Mutating a nanobody against SpoVG

A methionine near the C-terminus of septation protein SpoVG, from Heliobacteriaceae, reaches out from a helix and sits among the side chains of the nanobody discussed here.

Target sequence: MTEVRFNQVNLHGAVKALVSVTIDDSFAVHEIKVIEGKNGLFIAMPSQVLPDGTYQDIVHPLTQETRDYISNILLEAFNSMVEEMNTMKRT

Starting nanobody: QLQLVESGGGLVQAGGSLRLSCTASGSTKMMGWFRQGPGKEREFVAVIHLDYSATYYVDSVKGRFTISRDNAKNTLYLQMNSLKSEDTAVYYCAAIGAYSPDNEVYWGKGTRVTVSS

Predicted starting complex, target first:
Amino acid sequence: MTEVRFNQVNLHGAVKALVSVTIDDSFAVHEIKVIEGKNGLFIAMPSQVLPDGTYQDIVHPLTQETRDYISNILLEAFNSMVEEMNTMKRT
Amino acid sequence: QLQLVESGGGLVQAGGSLRLSCTASGSTKMMGWFRQGPGKEREFVAVIHLDYSATYYVDSVKGRFTISRDNAKNTLYLQMNSLKSEDTAVYYCAAIGAYSPDNEVYWGKGTRVTVSS
């Protein structure tokens, strides 16, 4: 990943941000989400709702190892950004 | 030592537009706008995180104000549209330096915006 953007940051909702990533300066993925679940924040890949009400990823890592790697990078970036925003707002 | 210089304040009619600028003397990772209206505490307006292009606004300005940055000029902007009398304030630029382990916040001296009805 060569670029990460956080769009539509919403610190009071369950969907905290939309994420756009650029891979190798050549491929962009949009609509990745930072979501607050019962057990903390997690990353959801872009998905669509199927007729039976379930979700299907339309862009996703092919291995769990890659999924965990991407998730850790994005969550660390998001948490760092929020900490900096809160510091600025408090002063 | 990060120095911030605001400009672009002035008198404008309600419904009008104004663009504020803030030039930073060094590299920043986060910049934002705050304002202090008459008899009020300073309040957050908008922030941009420069590494992630992330923006966040106070609800009262969403859809009317746009924060942006010209990286080549090291300049932060606030485009203010559909101005209201309650937007009257001194507007301050704030920043966190790119290599600030303590996340120290630097402030400009402010630029005055007056919205007449």

That methionine is target M88, numbering sequentially along each chain rather than by an antibody scheme. Its helix also presents A77, M81, E84, M85, T87 and K89, while an N-terminal stretch of the target contributes V4, R5, F6, V9 and L11. All structures and binding effects here are computed rather than measured, so they may be mistaken. Each mutant is made from, and compared with, the baseline, meaning the best design so far.

1. The G32P mutant shows reduced predicted binding. Binder G32 only grazes target M88. Proline makes fuller contact with it, but binder F34 loses target M88 and K89, and binder K29 no longer rests against target E84. The ring seems to gain its contact at its neighbours' expense, and glycine stays.

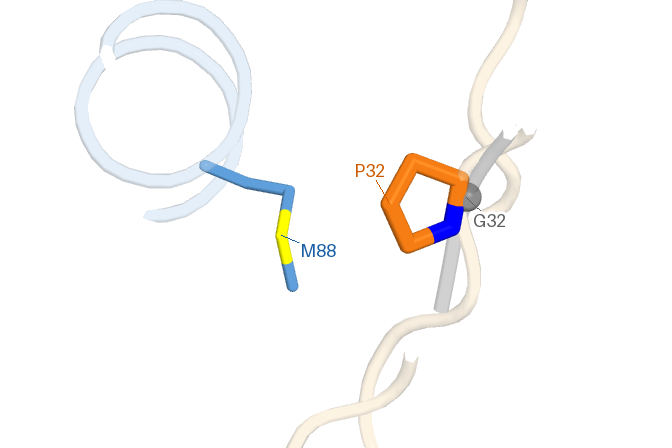
G32P beside target M88, with the old side chain in gray, the new one in orange and the target in blue. Dashes in these pictures mark polar contacts in a single prediction; the description keeps to bonds found in a majority of the models.

2. For S53W, predicted binding moves neither up nor down. Serine already lies against target R5, and tryptophan finds no further steady partner despite its size. Elsewhere, binder I96 slips off target E84. The mutation is not kept.

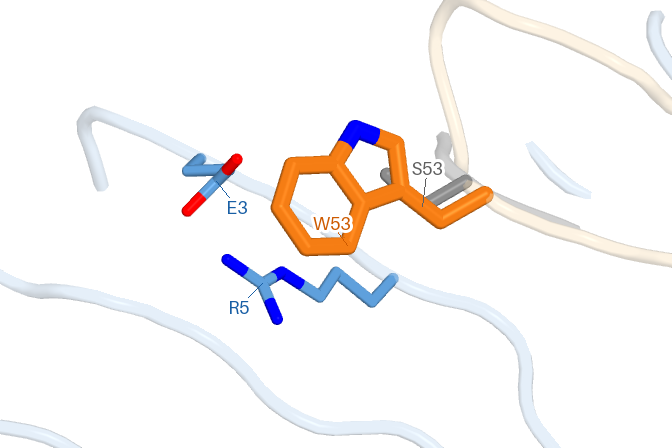
S53W with target E3 and R5.

3. With G32D, modelled binding worsens sharply. Glycine's light touch on target M88 gives way to a complex that cannot be placed reliably, so there are no new contacts to read. A likely cause is that a carboxylate is costly to bury beside a methionine, in a spot where proline also fits poorly.

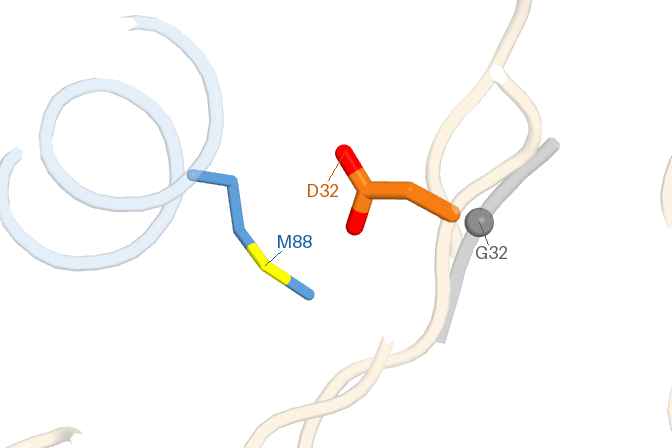
G32D next to target M88.

4. The N103F mutant is predicted to bind on par with the baseline. Asparagine skims target E84 and T87, whereas phenylalanine settles against both. However, binder I96 loses target E84 and binder V105 loses target M88, so the gains and losses may cancel. N103 stays.

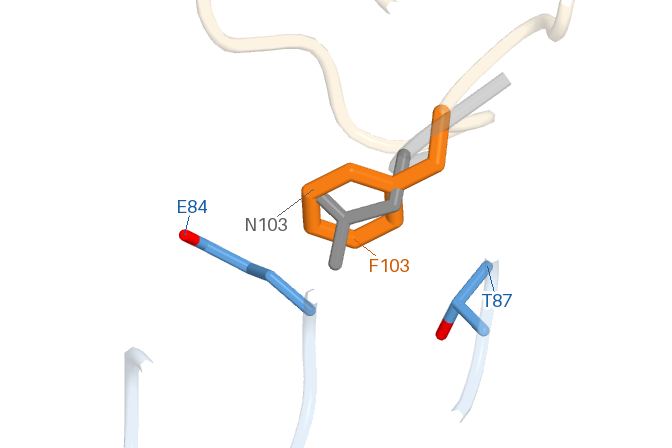
N103F with target E84 and T87.

5. The T55F mutant shows unchanged binding in the prediction. Both threonine and phenylalanine only brush target F6 and V9, and binder I96 loses its contact with target E84. This side chain probably points away from the interface, where a ring has little to offer, and the baseline stands.

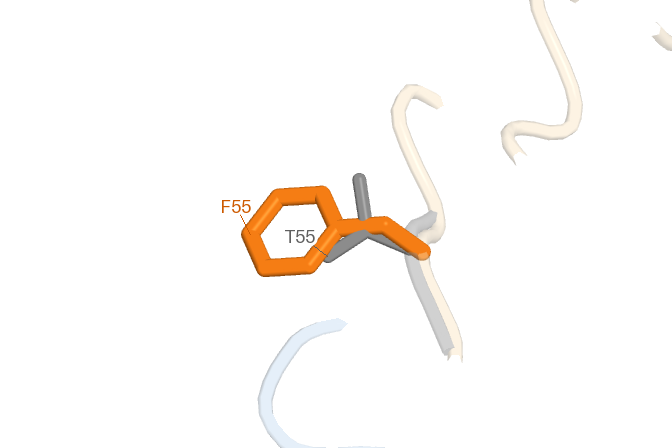
T55F, with no target residue near enough to draw.

6. For Y52K, predicted binding goes steeply downward. Binder Y52 nestles against target V4, F6, A77 and M81, bridging strand and helix, and its backbone hydrogen-bonds to the backbone of target F6. With lysine, no dependable binding arrangement emerges. A flexible, charged side chain is presumably a poor substitute for a ring in this nonpolar pocket.

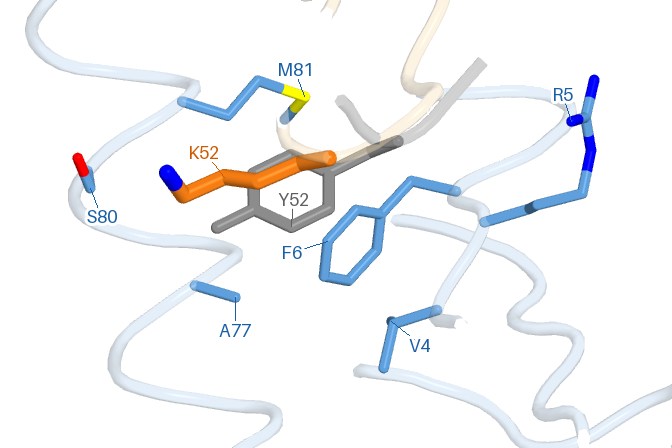
Y52K among target V4, R5, F6, A77, S80 and M81.

7. With Y52L, computed binding worsens. Leucine preserves the backbone hydrogen bond and the contacts with target F6, A77 and M81, but it no longer reaches target V4. Its greasy character appears to suit the pocket, while its shorter reach leaves part of it unfilled. Tyrosine stays.

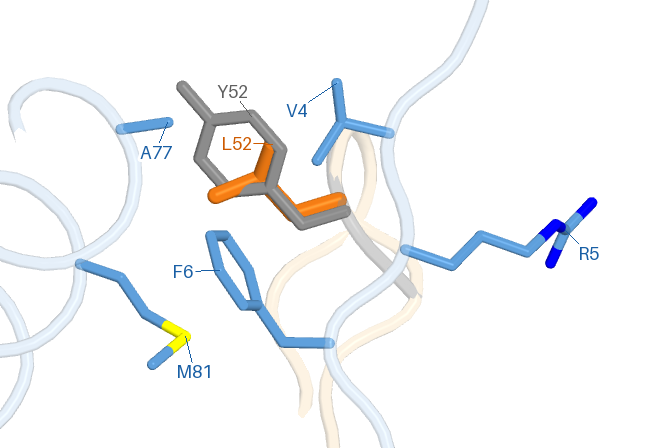
Y52L with target V4, R5, F6, A77 and M81.

8. The Y56N mutant is expected to bind about as well as the baseline. Tyrosine lies across target V9, L11 and M85, and asparagine trades all that for a hydrogen bond to target K89. Binder A54, I96 and V105 also lose target F6, E84 and M88, respectively. The contacts do not readily explain why so much loss costs so little. Y56 is retained.

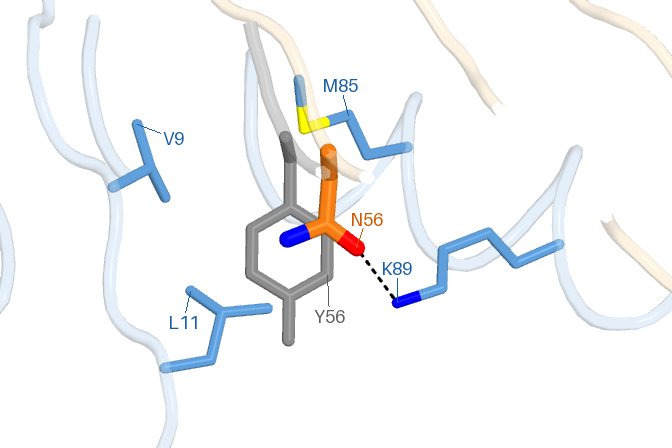
Y56N with target V9, L11, M85 and K89.

9. The Y52T mutant shows greatly reduced predicted binding. Where tyrosine spans target V4, F6, A77 and M81, threonine leaves the nanobody without a trustworthy placement. It is probably too short to join strand to helix, and sharing a hydroxyl with tyrosine does not seem to compensate.

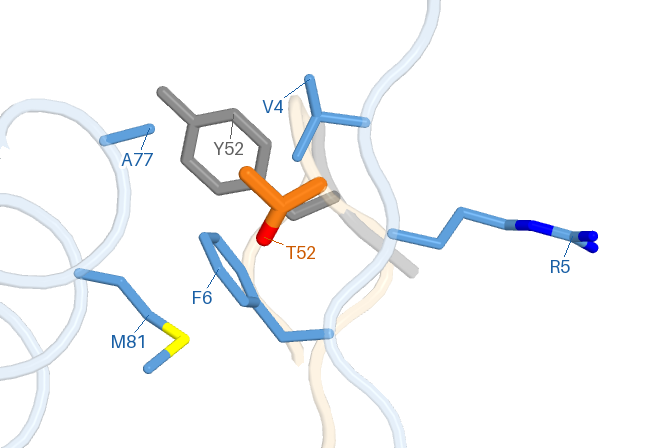
Y52T alongside target V4, R5, F6, A77 and M81.

10. For A54I, the predicted direction is strongly downward. The methyl group of binder A54 tucks against target F6 and M81, and the isoleucine mutant yields no convincing complex. Since both side chains are nonpolar, the likely problem is room: a branched residue may crowd the target residues that binder Y52 also uses.

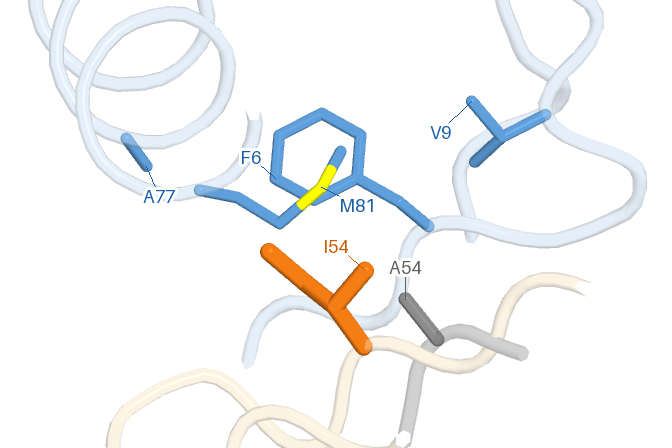
A54I with target F6, V9, A77 and M81.

11. With Y52Q, modelled binding gets much worse. Tyrosine's contacts with the target strand and helix are replaced by an arrangement too uncertain to interpret. Glutamine has reasonable length, but its polar amide is plausibly a bad match for the surface around target F6 and M81.

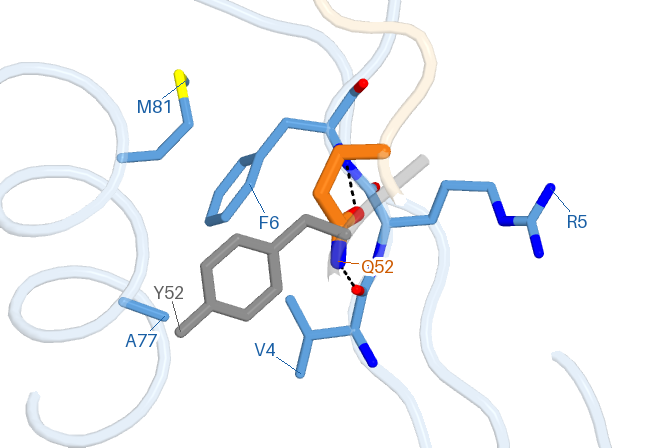
Y52Q near target V4, R5, F6, A77 and M81.

12. The M30D mutant is predicted to bind far more weakly than the baseline. Binder M30 lies along the target helix against E84, M85 and M88, while the aspartate version has no well-defined docking. The mutation removes nonpolar surface next to the target methionines and would put a negative charge near target E84, and either could be responsible.

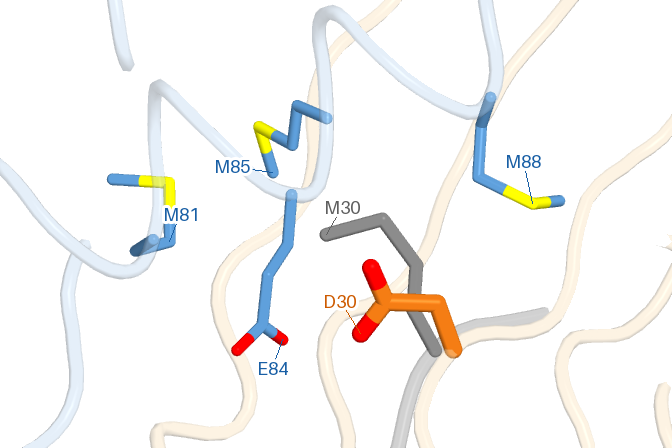
M30D with target M81, E84, M85 and M88.

13. The Y52I mutant shows a large drop in predicted binding, with no reliable structure to set against tyrosine's fit between target F6 and M81. Leucine has the same atoms and costs less, so hydrophobicity alone cannot be the explanation. Branching close to the backbone, which threonine shares, may keep isoleucine from entering the pocket well.

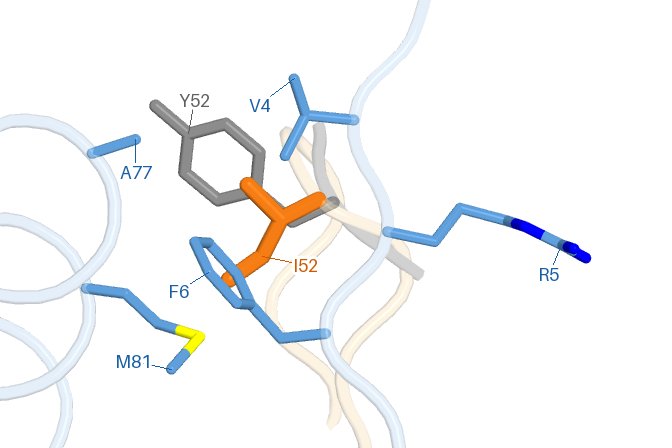
Y52I laid onto the earlier design's pose, with target V4, R5, F6, A77 and M81.

14. For G97D, predicted binding stays level. Neither glycine nor aspartate makes a lasting contact with the target here. That probably explains why a charge is tolerated at this spot, unlike at binder positions 30 and 32. The mutation is not carried forward.

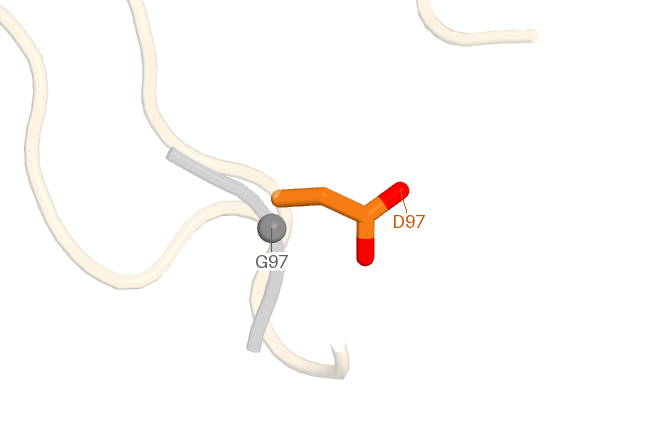
G97D, with no target residue within drawing distance.

15. With S53G, computed binding holds. Serine's contact with target R5 fades to a light brush of R5 and F6. As both tryptophan and glycine are tolerated, this side chain seems to contribute little, despite lying between the sensitive binder positions 52 and 54. The starting design is still the baseline.

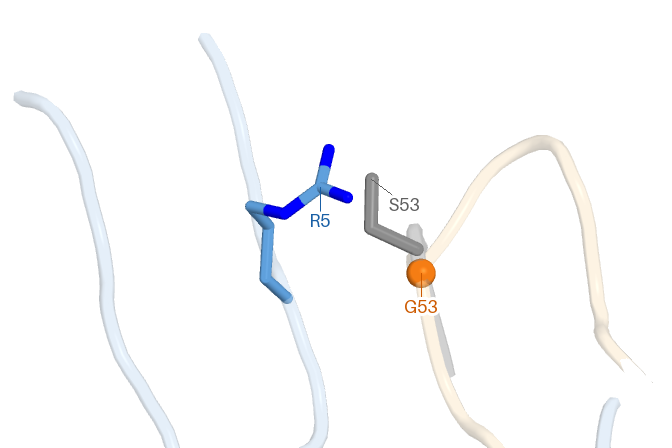
S53G beside target R5.

16. The A94S mutant is predicted to bind more strongly than the baseline. Alanine and serine both sit against target M88, and no new hydrogen bond to the target appears, so the contacts leave the gain unexplained. The hydroxyl might refine the local fit, but that is conjecture. A94S joins the baseline.

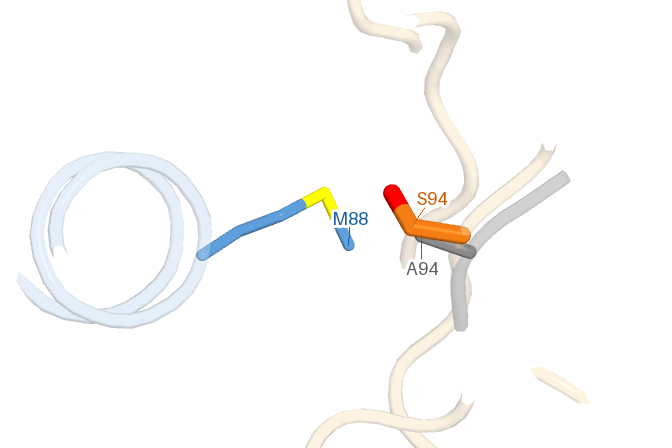
A94S next to target M88.

17. The H49W mutant, built on A94S, shows improved predicted binding. Histidine touches target M81 and hydrogen-bonds to target E84. Tryptophan does both, extends to target M85 and adds a hydrogen bond to the backbone of target M81. Binder F44 also picks up target M85. The larger indole appears to cover these methionines better while still offering an NH donor, and it is carried forward.

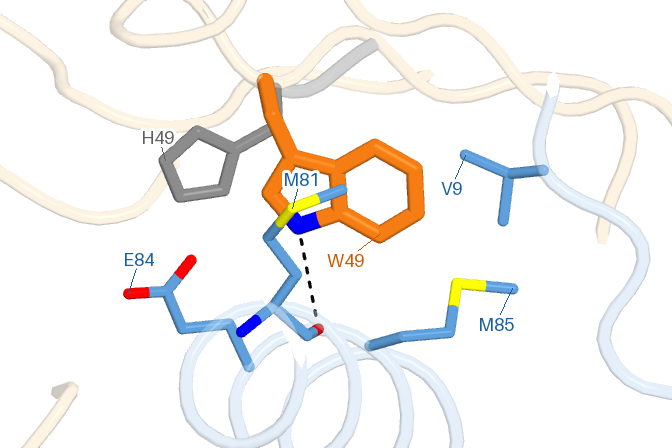
H49W with target V9, M81, E84 and M85.

18. For M30F, added to H49W/A94S, predicted binding moves upward. Phenylalanine meets the same target residues as methionine, namely E84, M85 and M88, and binder W49 now reaches target V9. A rigid, uncharged ring may fill this space more snugly and help position the tryptophan, which would also fit the poor result for aspartate. The mutation is kept.

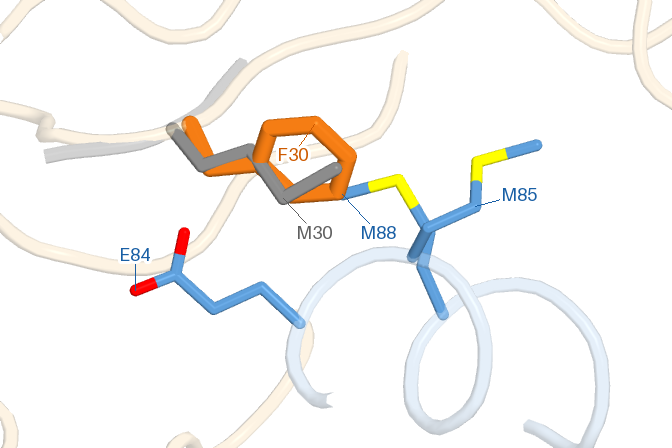
M30F with target E84, M85 and M88.

The best design overall is M30F/H49W/A94S, which has a confidently modelled interface and is predicted to bind far better than the starting nanobody.

Final sequence: QLQLVESGGGLVQAGGSLRLSCTASGSTKFMGWFRQGPGKEREFVAVIWLDYSATYYVDSVKGRFTISRDNAKNTLYLQMNSLKSEDTAVYYCSAIGAYSPDNEVYWGKGTRVTVSS

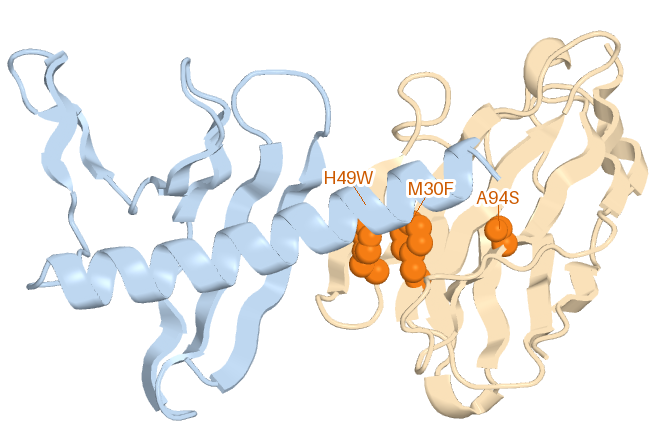
The whole final complex, with the target in pale blue, the binder in pale orange and the M30F/H49W/A94S side chains as orange spheres.

For this target, the predictions favor a binder that covers the methionine-rich helix face while holding on to the neighbouring strand. Binder Y52 links the two, filling the pocket of target V4, F6, A77 and M81 and pairing with the F6 backbone. Aromatic side chains are also favored at binder 49, where tryptophan ends up against target V9 and M81 with a hydrogen bond to the M81 backbone, and at binder 30, where phenylalanine lies over target E84, M85 and M88.

Close by, the predictions favor small binder residues: glycine at 32 and serine at 94 near target M88, and alanine at 54 against target F6. In the final model, binder F34, F44, V47, I96 and V105 complete the cover over the helix. Binder K29 forms a salt bridge with target E84, and binder R42 and W107 meet target T91. None of these supporting residues is mutated here, so their individual worth is unknown.

The changes to avoid, going by the predictions, are aspartate at binder 30 or 32, proline at 32, branched bulk at 54, and charged, polar or aliphatic replacements for Y52, of which leucine is the least damaging tried. Binder positions 53, 55, 56, 97 and 103 accept the mutations tried without a clear gain or loss.